# Redesigning a minibinder for a Hexamita methionine sulfoxide reductase

The target was peptide-methionine (S)-S-oxide reductase from Hexamita inflata.

Target sequence: MQTCYFSGGRFLHLYRIFYKIHGIVQLQAGYLNSVRKNPTIQLVNSGLTNAVECLQVQYNSQEITYEELINIFIKQINVFQLNCQGSDVGTQYRAGIYHNDSKHKQIANGILSTMQFNCKEKIQVDVCSIANFYVAEDQFQLNKMEKQLIS

Starting minibinder: MVKLTREDLEIFADVAAAYADMTEDDREDRLAEFKNKHNPGPFKPSPNGAELLRLQQEIVEVLASPDRDQAELERLARRFVAAARRQKAE

Co-folded model of the target and the binder:
């Protein structure tokens, strides 16, 4: 059982990336790297707390690798948008891969560097350490958002 | 002139308190992280989206400053709320 963290757009957009992937054990919506402890969606929506809307992904490393998760993620987002994802504008929607160990950092940086080498445009996906992660309100958790994922 | 609601004022006050409670090292780290994310790419938001992002940065710079200019913060907050309301309407 391992854990990784991805941001890019709203919770719904992130759920659509990961919802049906075999090997994922749990998805949890939260706010990552907020300057305010236990922020509400209203505070995060200001874009002033440094927080991103983020999914915590728990996965079985025997069924899916961290590299595979990253590759799925970068193929499903617009990697060239800064502080936006699709039509969602704000620093809270910036794309990122977040790590709490050096191996994950090296893997993420390696994959993004290879992608950047093959692209003229600057890739705007950030690789940052985790300072904190605050579980979002219950209404944003997977069981409450499932109907929107099917449509 | 855009009128700030009670909720708007509470959000700005709450964020301001959060920045004031940080250590100098933490504040510098957060501000540096925030500034480093404003390199434009090939995607450009609408003029209103671009204004919203600029205001977010300017407000954070005021909030992280040791000598917070409250009058400037209020002017920026009103512009920010106006831009945010336009973004939601579109």

None of these binders was made or tested, so every structure and binding effect described here is a prediction.

## The helices facing the target's Ser46 and Leu48

The first variant changed the binder's glutamate 7 to leucine, leucine 53 to methionine, glutamine 56 to serine and phenylalanine 80 to leucine. Glu7 had grazed the target's Gln42, Leu53 had rested on its Asn83, Val89 and Gly90, and Phe80 on its Ser46. Gln56 had hydrogen-bonded to the backbone of the target's Ser46 and Thr91. With these replacements, predicted binding fell sharply, and no reliable bound arrangement emerged. Serine may be too short to make glutamine's bonds, though any of the four could have contributed.

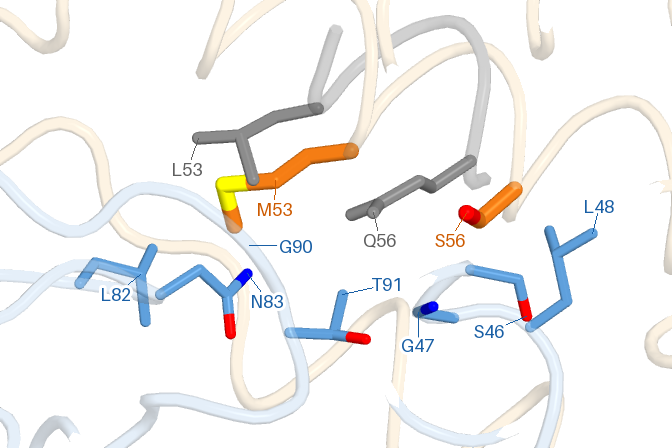
Glutamine 56 to serine and leucine 53 to methionine, overlaid on the earlier pose near the target's Ser46, Gly90 and Thr91, with old side chains gray, new ones orange and target residues blue. Each close-up shows one of several predicted models, with close polar atoms joined by dashes; only those that persist from model to model count as bonds in the text.

Next, aspartate 14 went to asparagine, valine 15 to isoleucine, asparagine 39 to glutamine and phenylalanine 43 to leucine. On the target, Asp14 had formed a salt bridge with Arg36, Val15 had touched Leu48, Asn39 had brushed Leu82, and Phe43 had lain against Gln81 and Cys84. In this case, affinity was expected to decrease. Asn14 kept only a hydrogen bond to Arg36, and position 43 lost Cys84. Those losses perhaps outweighed Ile15's added contact with the target's Leu43.

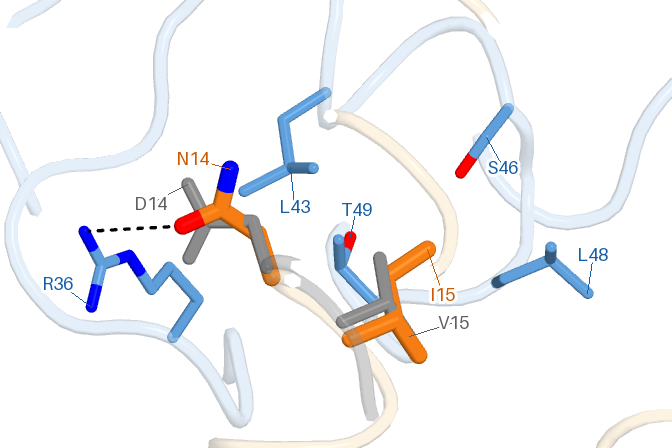
Valine 15 to isoleucine and aspartate 14 to asparagine, beside the target's Arg36, Leu43 and Leu48.

Another variant changed only glycine 49 to alanine, where the binder skimmed the target's Val89. In predicted binding, it was on par with the incumbent, which stayed. The new methyl group settled against Val89, apparently to little effect.

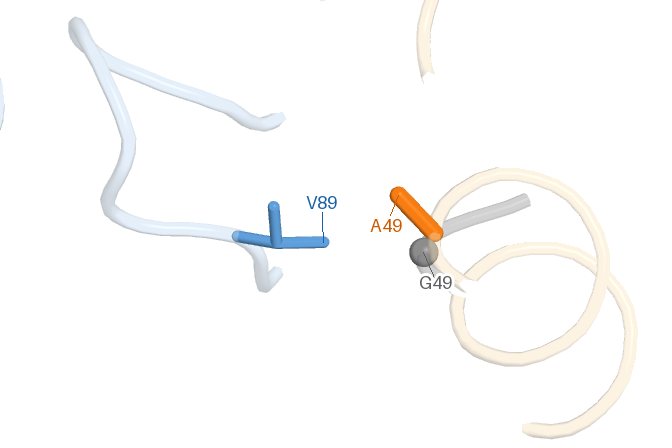
Glycine 49 to alanine, next to the target's Val89.

Glutamine 56 to tryptophan then replaced a side chain that, besides its backbone bonds, lay against the target's Gly47 and Leu48. This was likely highly detrimental to binding, and the binder could not be placed with confidence. A rigid indole probably cannot fit where a slim amide reaches in to the target's backbone.

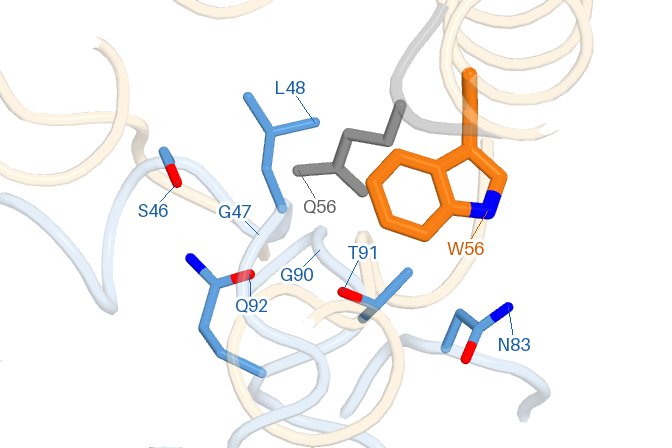
Glutamine 56 to tryptophan, overlaid on the earlier pose among the target's Ser46, Gly47, Leu48 and Thr91.

Tyrosine 19 to tryptophan altered a binder ring that leaned on the target's Val35 and hydrogen-bonded to its Leu48 backbone. When it was introduced, modelled binding improved, making this the new incumbent. Trp19 kept both interactions, since an indole can donate a hydrogen bond much as a phenol does. Elsewhere, the binder's Phe43 reached the target's Phe80, while its Ile11 left the target's Gln42. These shifts offered no clear explanation for the gain.

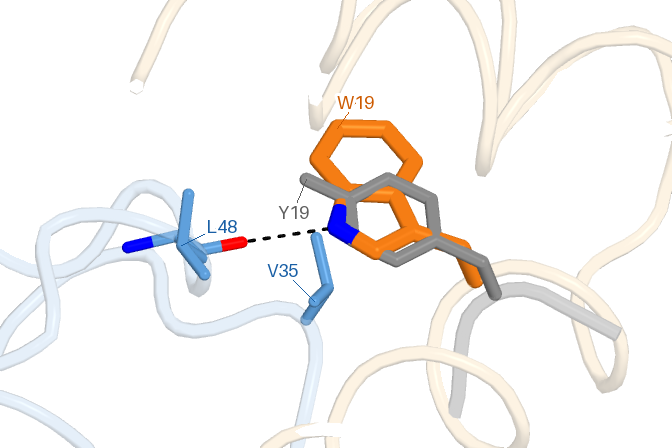
Tyrosine 19 to tryptophan, with the target's Val35 and Leu48.

## Helix 2 and its surroundings

The following variant paired lysine 37 to glutamine with phenylalanine 80 to histidine. Lys37 had made a salt bridge with the target's Asp126 but also sat against its positively charged Arg94. The binder's Phe80 had simply touched the target's Ser46. With this pair, affinity was predicted to increase, and both were carried forward. Gln37 only skimmed the target's Leu82, Lys122 and Gln124, His80 added a hydrogen bond to the Ser46 backbone, and the binder's Asn36 bonded to the target's Asn83. Relief from charge repulsion, the new bonds, or both could have helped.

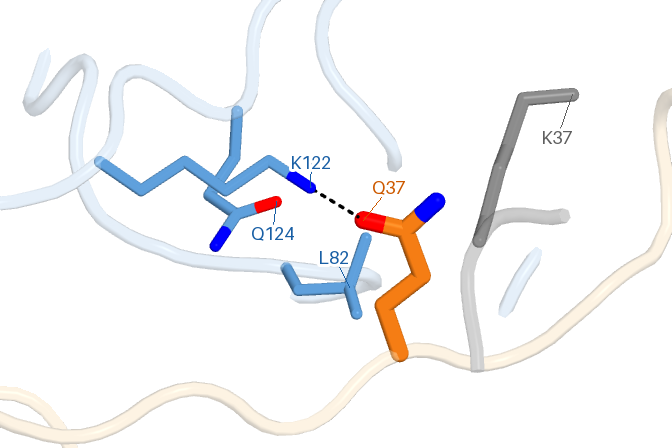
Lysine 37 to glutamine, with the old binder overlaid on the new pose near the target's Leu82, Lys122 and Gln124.

Phenylalanine 34 to tryptophan came with glutamine 56 to valine. Phe34 had touched the target's Gly47, Asn50 and Thr91, next to Gln56's backbone bonds. For binding, the pair presumably left the variant inferior to the incumbent. Trp34 traded Gly47 for Leu48, and Val56 touched only Leu48. Valine's side chain cannot hydrogen-bond, which plausibly contributed.

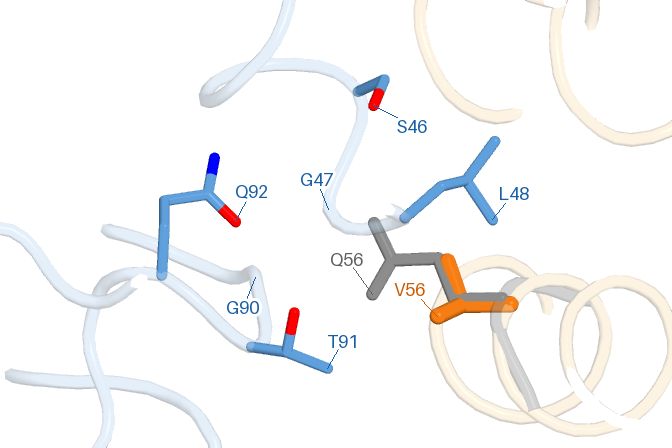
Glutamine 56 to valine, facing the target's Ser46, Leu48 and Thr91.

Phenylalanine 43 to leucine returned, now with arginine 78 to glutamate. Phe43 had been lying against the target's Asn78 and Gln81, while Arg78 had no lasting target contact. The combination was likely detrimental to binding. The binder's Leu43 kept only Gln81, and Glu78 stayed clear of the target. Leucine may have given up surface without adding a polar bond, although the charge reversal could also have mattered.

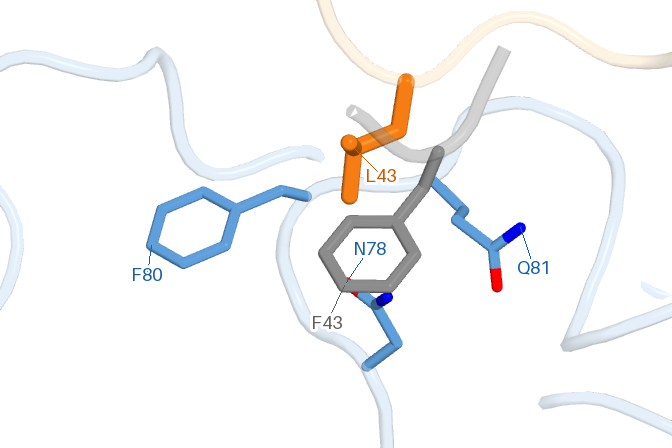
Phenylalanine 43 to leucine, near the target's Asn78, Phe80 and Gln81.

One variant combined aspartate 14 to tyrosine, tryptophan 19 to threonine, glutamate 33 to leucine and phenylalanine 34 to isoleucine. The old residues had supplied the salt bridge to the target's Arg36, the bond to its Leu48 backbone, hydrogen bonds to its Asn33 and Asn50, and contact with its Thr91, respectively. When these went in, computed binding declined steeply, leaving no trustworthy pose. Removing so many polar partners together was probably too much.

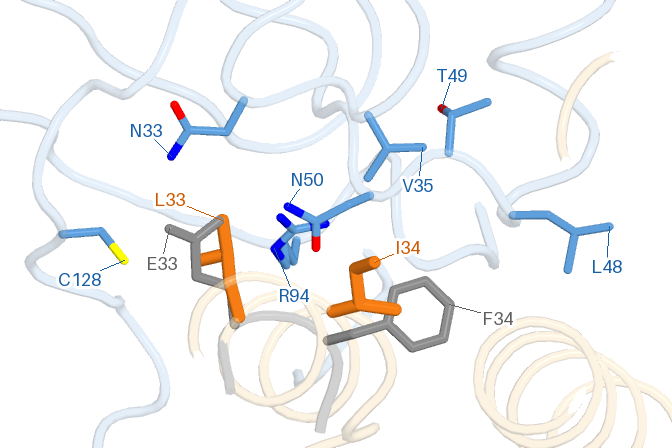
Glutamate 33 to leucine and phenylalanine 34 to isoleucine, overlaid on the earlier pose by the target's Asn33, Asn50 and Arg94.

Arginine 30 to methionine was tried alone, at a spot touching the target's Val35 and Asn50. With it, affinity was expected to drop. Met30 kept those contacts, but the binder's Glu33 and Asn36 lost their hydrogen bonds to the target. Arginine's charged tip may have helped organize this polar patch.

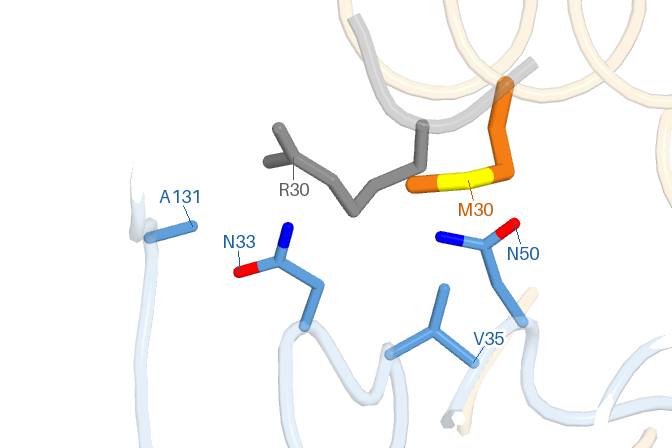
Arginine 30 to methionine, near the target's Asn33, Val35 and Asn50.

## Helix 1 against the target's Leu48

Valine 15 to methionine lengthened a binder side chain that sat on the target's Leu48. In predicted binding, it made the variant far inferior to the incumbent. Met15 also reached the target's Leu43 and Thr49, yet hydrogen bonds from the binder's Glu33 and Asn36 disappeared. As with isoleucine, extra contact came with a poorer result, suggesting that there was little room for more than valine.

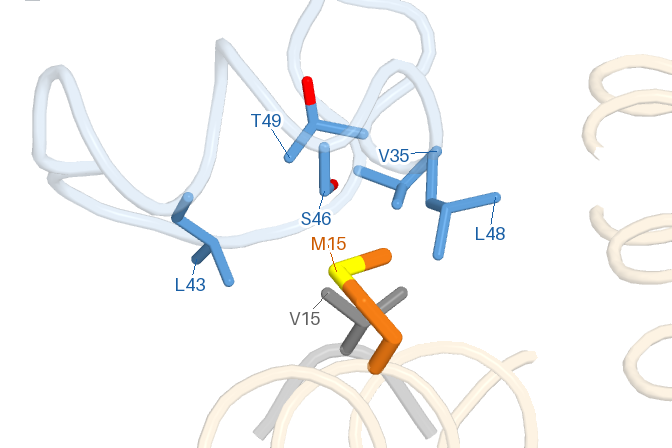
Valine 15 to methionine, among the target's Leu43, Leu48 and Thr49.

## Around the binder's central loop

The next variant changed asparagine 36 to arginine, asparagine 39 to arginine, phenylalanine 43 to glutamine and glycine 49 to alanine. On the target, Asn36 had bonded to Asn83, Asn39 had brushed Leu82 and Gln124, Phe43 had touched Asn78 and Gln81, and Gly49 had skimmed Val89. The set was likely beneficial for binding, and all four joined the incumbent.

The binder's new Arg36 formed a salt bridge with the target's Asp126, and Arg39 leaned on its Leu82. Gln43 lay along the target's Gln81, Leu82 and Cys84, bonding to the Leu82 backbone. Ala49 had been neutral alone, so the longer polar side chains seemed the likelier contributors, though none was isolated.

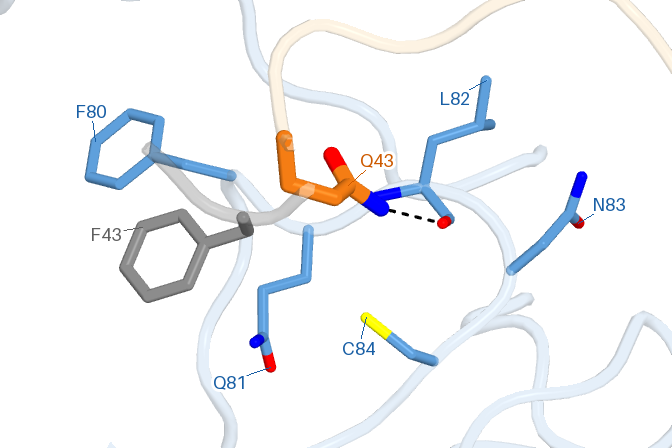
Phenylalanine 43 to glutamine, with the old binder overlaid on the new pose along the target's Gln81, Leu82 and Cys84.

Alanine 49 to phenylalanine put a ring where the binder still only grazed the target's Val89. When it was introduced, modelled binding held steady, and alanine stayed. Phe49 covered the target's Asn83, Val89 and Gly90, while Gln43 lost its backbone bond. With glycine, alanine and phenylalanine faring alike, size seemed to matter little here.

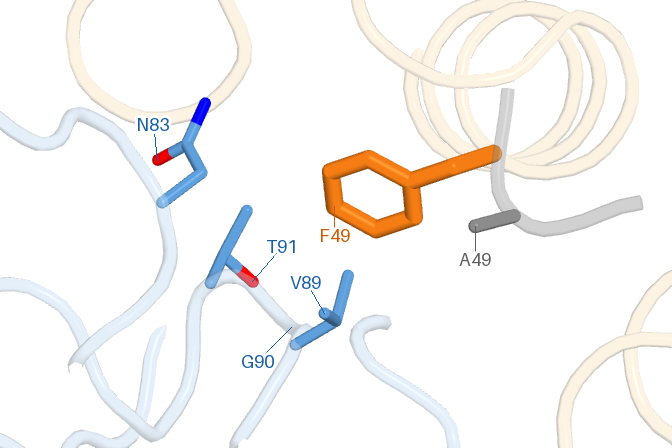
Alanine 49 to phenylalanine, by the target's Asn83, Val89 and Gly90.

## The target's Val35, Arg36 and Asn50

Tryptophan 19 to tyrosine, a reversion, was combined with phenylalanine 34 to asparagine. Trp19 had held the target's Val35 and Leu48 backbone, and Phe34 had rested on its Gly47, Leu48 and Asn50. With both replacements, affinity was predicted to rise, and they were kept. Tyr19 preserved tryptophan's interactions. Asn34 made no lasting contact, but the binder's Arg30 and Gln37 now hydrogen-bonded to the target's Asn50. Removing the ring may have given them room, although neither replacement was tried alone in this background.

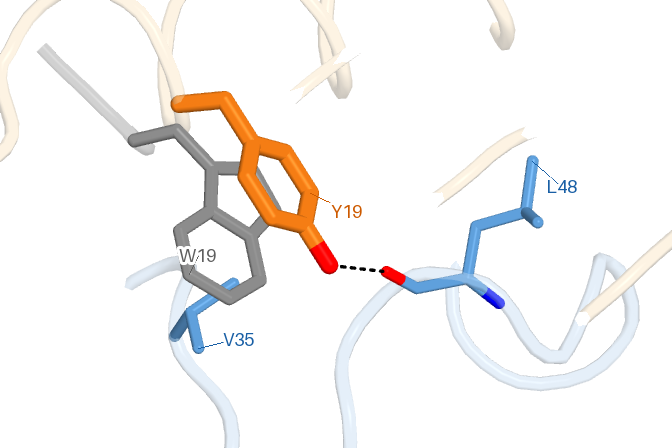
Tryptophan 19 to tyrosine, beside the target's Val35 and Leu48.

Another variant changed aspartate 14 to phenylalanine, alanine 18 to glutamine, proline 40 to valine and glutamine 56 to threonine. Asp14 and Ala18 had both met the target's Arg36, Pro40 had brushed its Leu82, and Gln56 had bonded to its Ser46 and Thr91. For binding, this presumably left the design far inferior to the incumbent. The binder shifted, bringing Phe14 to the target's Val35 and Val40 to its Cys84 and Val89. Gln18 lost contact, Thr56 made only glancing ones, and Tyr19 lost its hold. Removing the salt bridge and glutamine's bonds together may have let the pose slip.

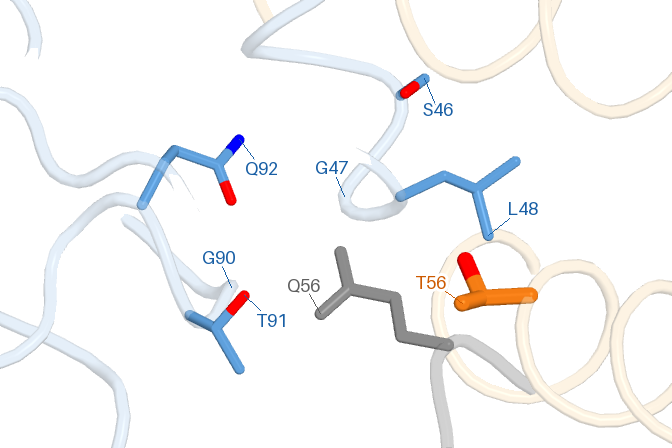
Glutamine 56 to threonine, near the target's Ser46, Gly47, Leu48 and Thr91.

Aspartate 14 to tryptophan was paired with arginine 39 to valine. Asp14 had been bridging to the target's Arg36, while Arg39 by now bridged to its Asp126 and bonded to its Gln124. The pair was likely detrimental to binding. Trp14 touched only the target's Leu43, and Val39 merely brushed its Leu82. Nonpolar contact apparently could not make up for the lost charge pairing.

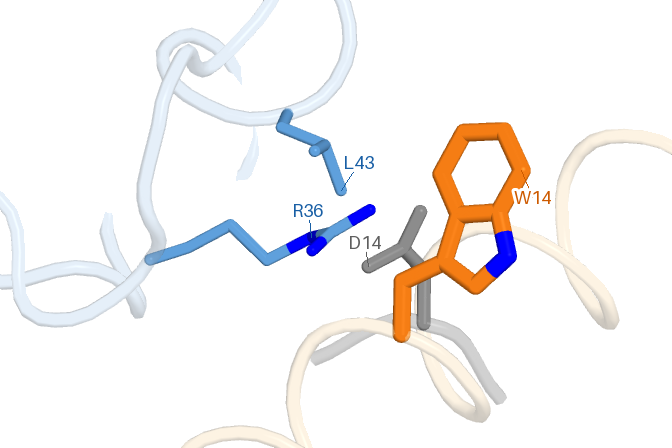
Aspartate 14 to tryptophan, with the target's Arg36 and Leu43.

## What this target wants

The best design was the variant that restored Tyr19 and introduced Asn34, retaining Arg36, Gln37, Arg39, Gln43, Ala49 and His80. It had a confidently modelled interface and was predicted to bind far better than the start.

Final sequence: MVKLTREDLEIFADVAAAYADMTEDDREDRLAENKRQHRPGPQKPSPNAAELLRLQQEIVEVLASPDRDQAELERLARRHVAAARRQKAE

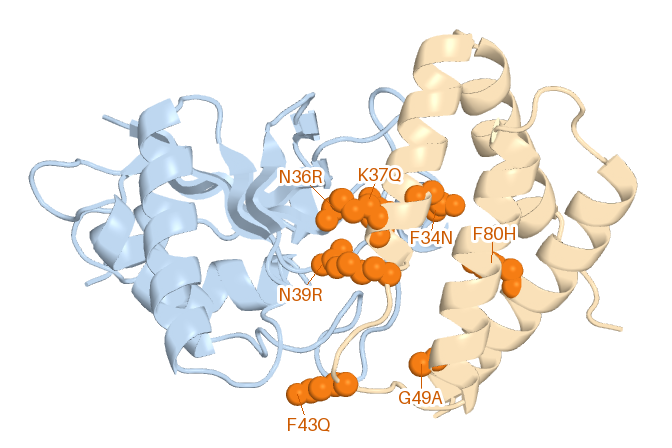
The final complex, with the target pale blue, the binder pale orange and side chains that differ from the start as orange spheres.

The predictions favored a close nonpolar fit around the target's Leu48, supplied by the binder's Phe12, Val15, Ile59 and Val60, with position 15 kept small. Beside it, they favored Gln56 reaching the backbone of the target's Ser46 and Thr91, Asp14 pairing with its Arg36, and a hydrogen-bonding aromatic, tyrosine or tryptophan, at binder position 19. Every variant that replaced Gln56 or Asp14 fared worse, though only tryptophan at 56 was tried alone.

Elsewhere, the predictions leaned toward polar side chains, mostly on evidence from combined replacements. The binder's Arg30 and Gln37 met the target's Asn50, its Arg36 and Arg39 met the target's Asp126, its Gln43 met the target's Asn78, and its His80 met the target's Ser46. Binder position 34 needed no ring, and position 49 tolerated small or large residues. The predictions argued against adding bulk at 15 or 56, and against trading salt bridges or backbone hydrogen bonds for extra hydrophobic surface.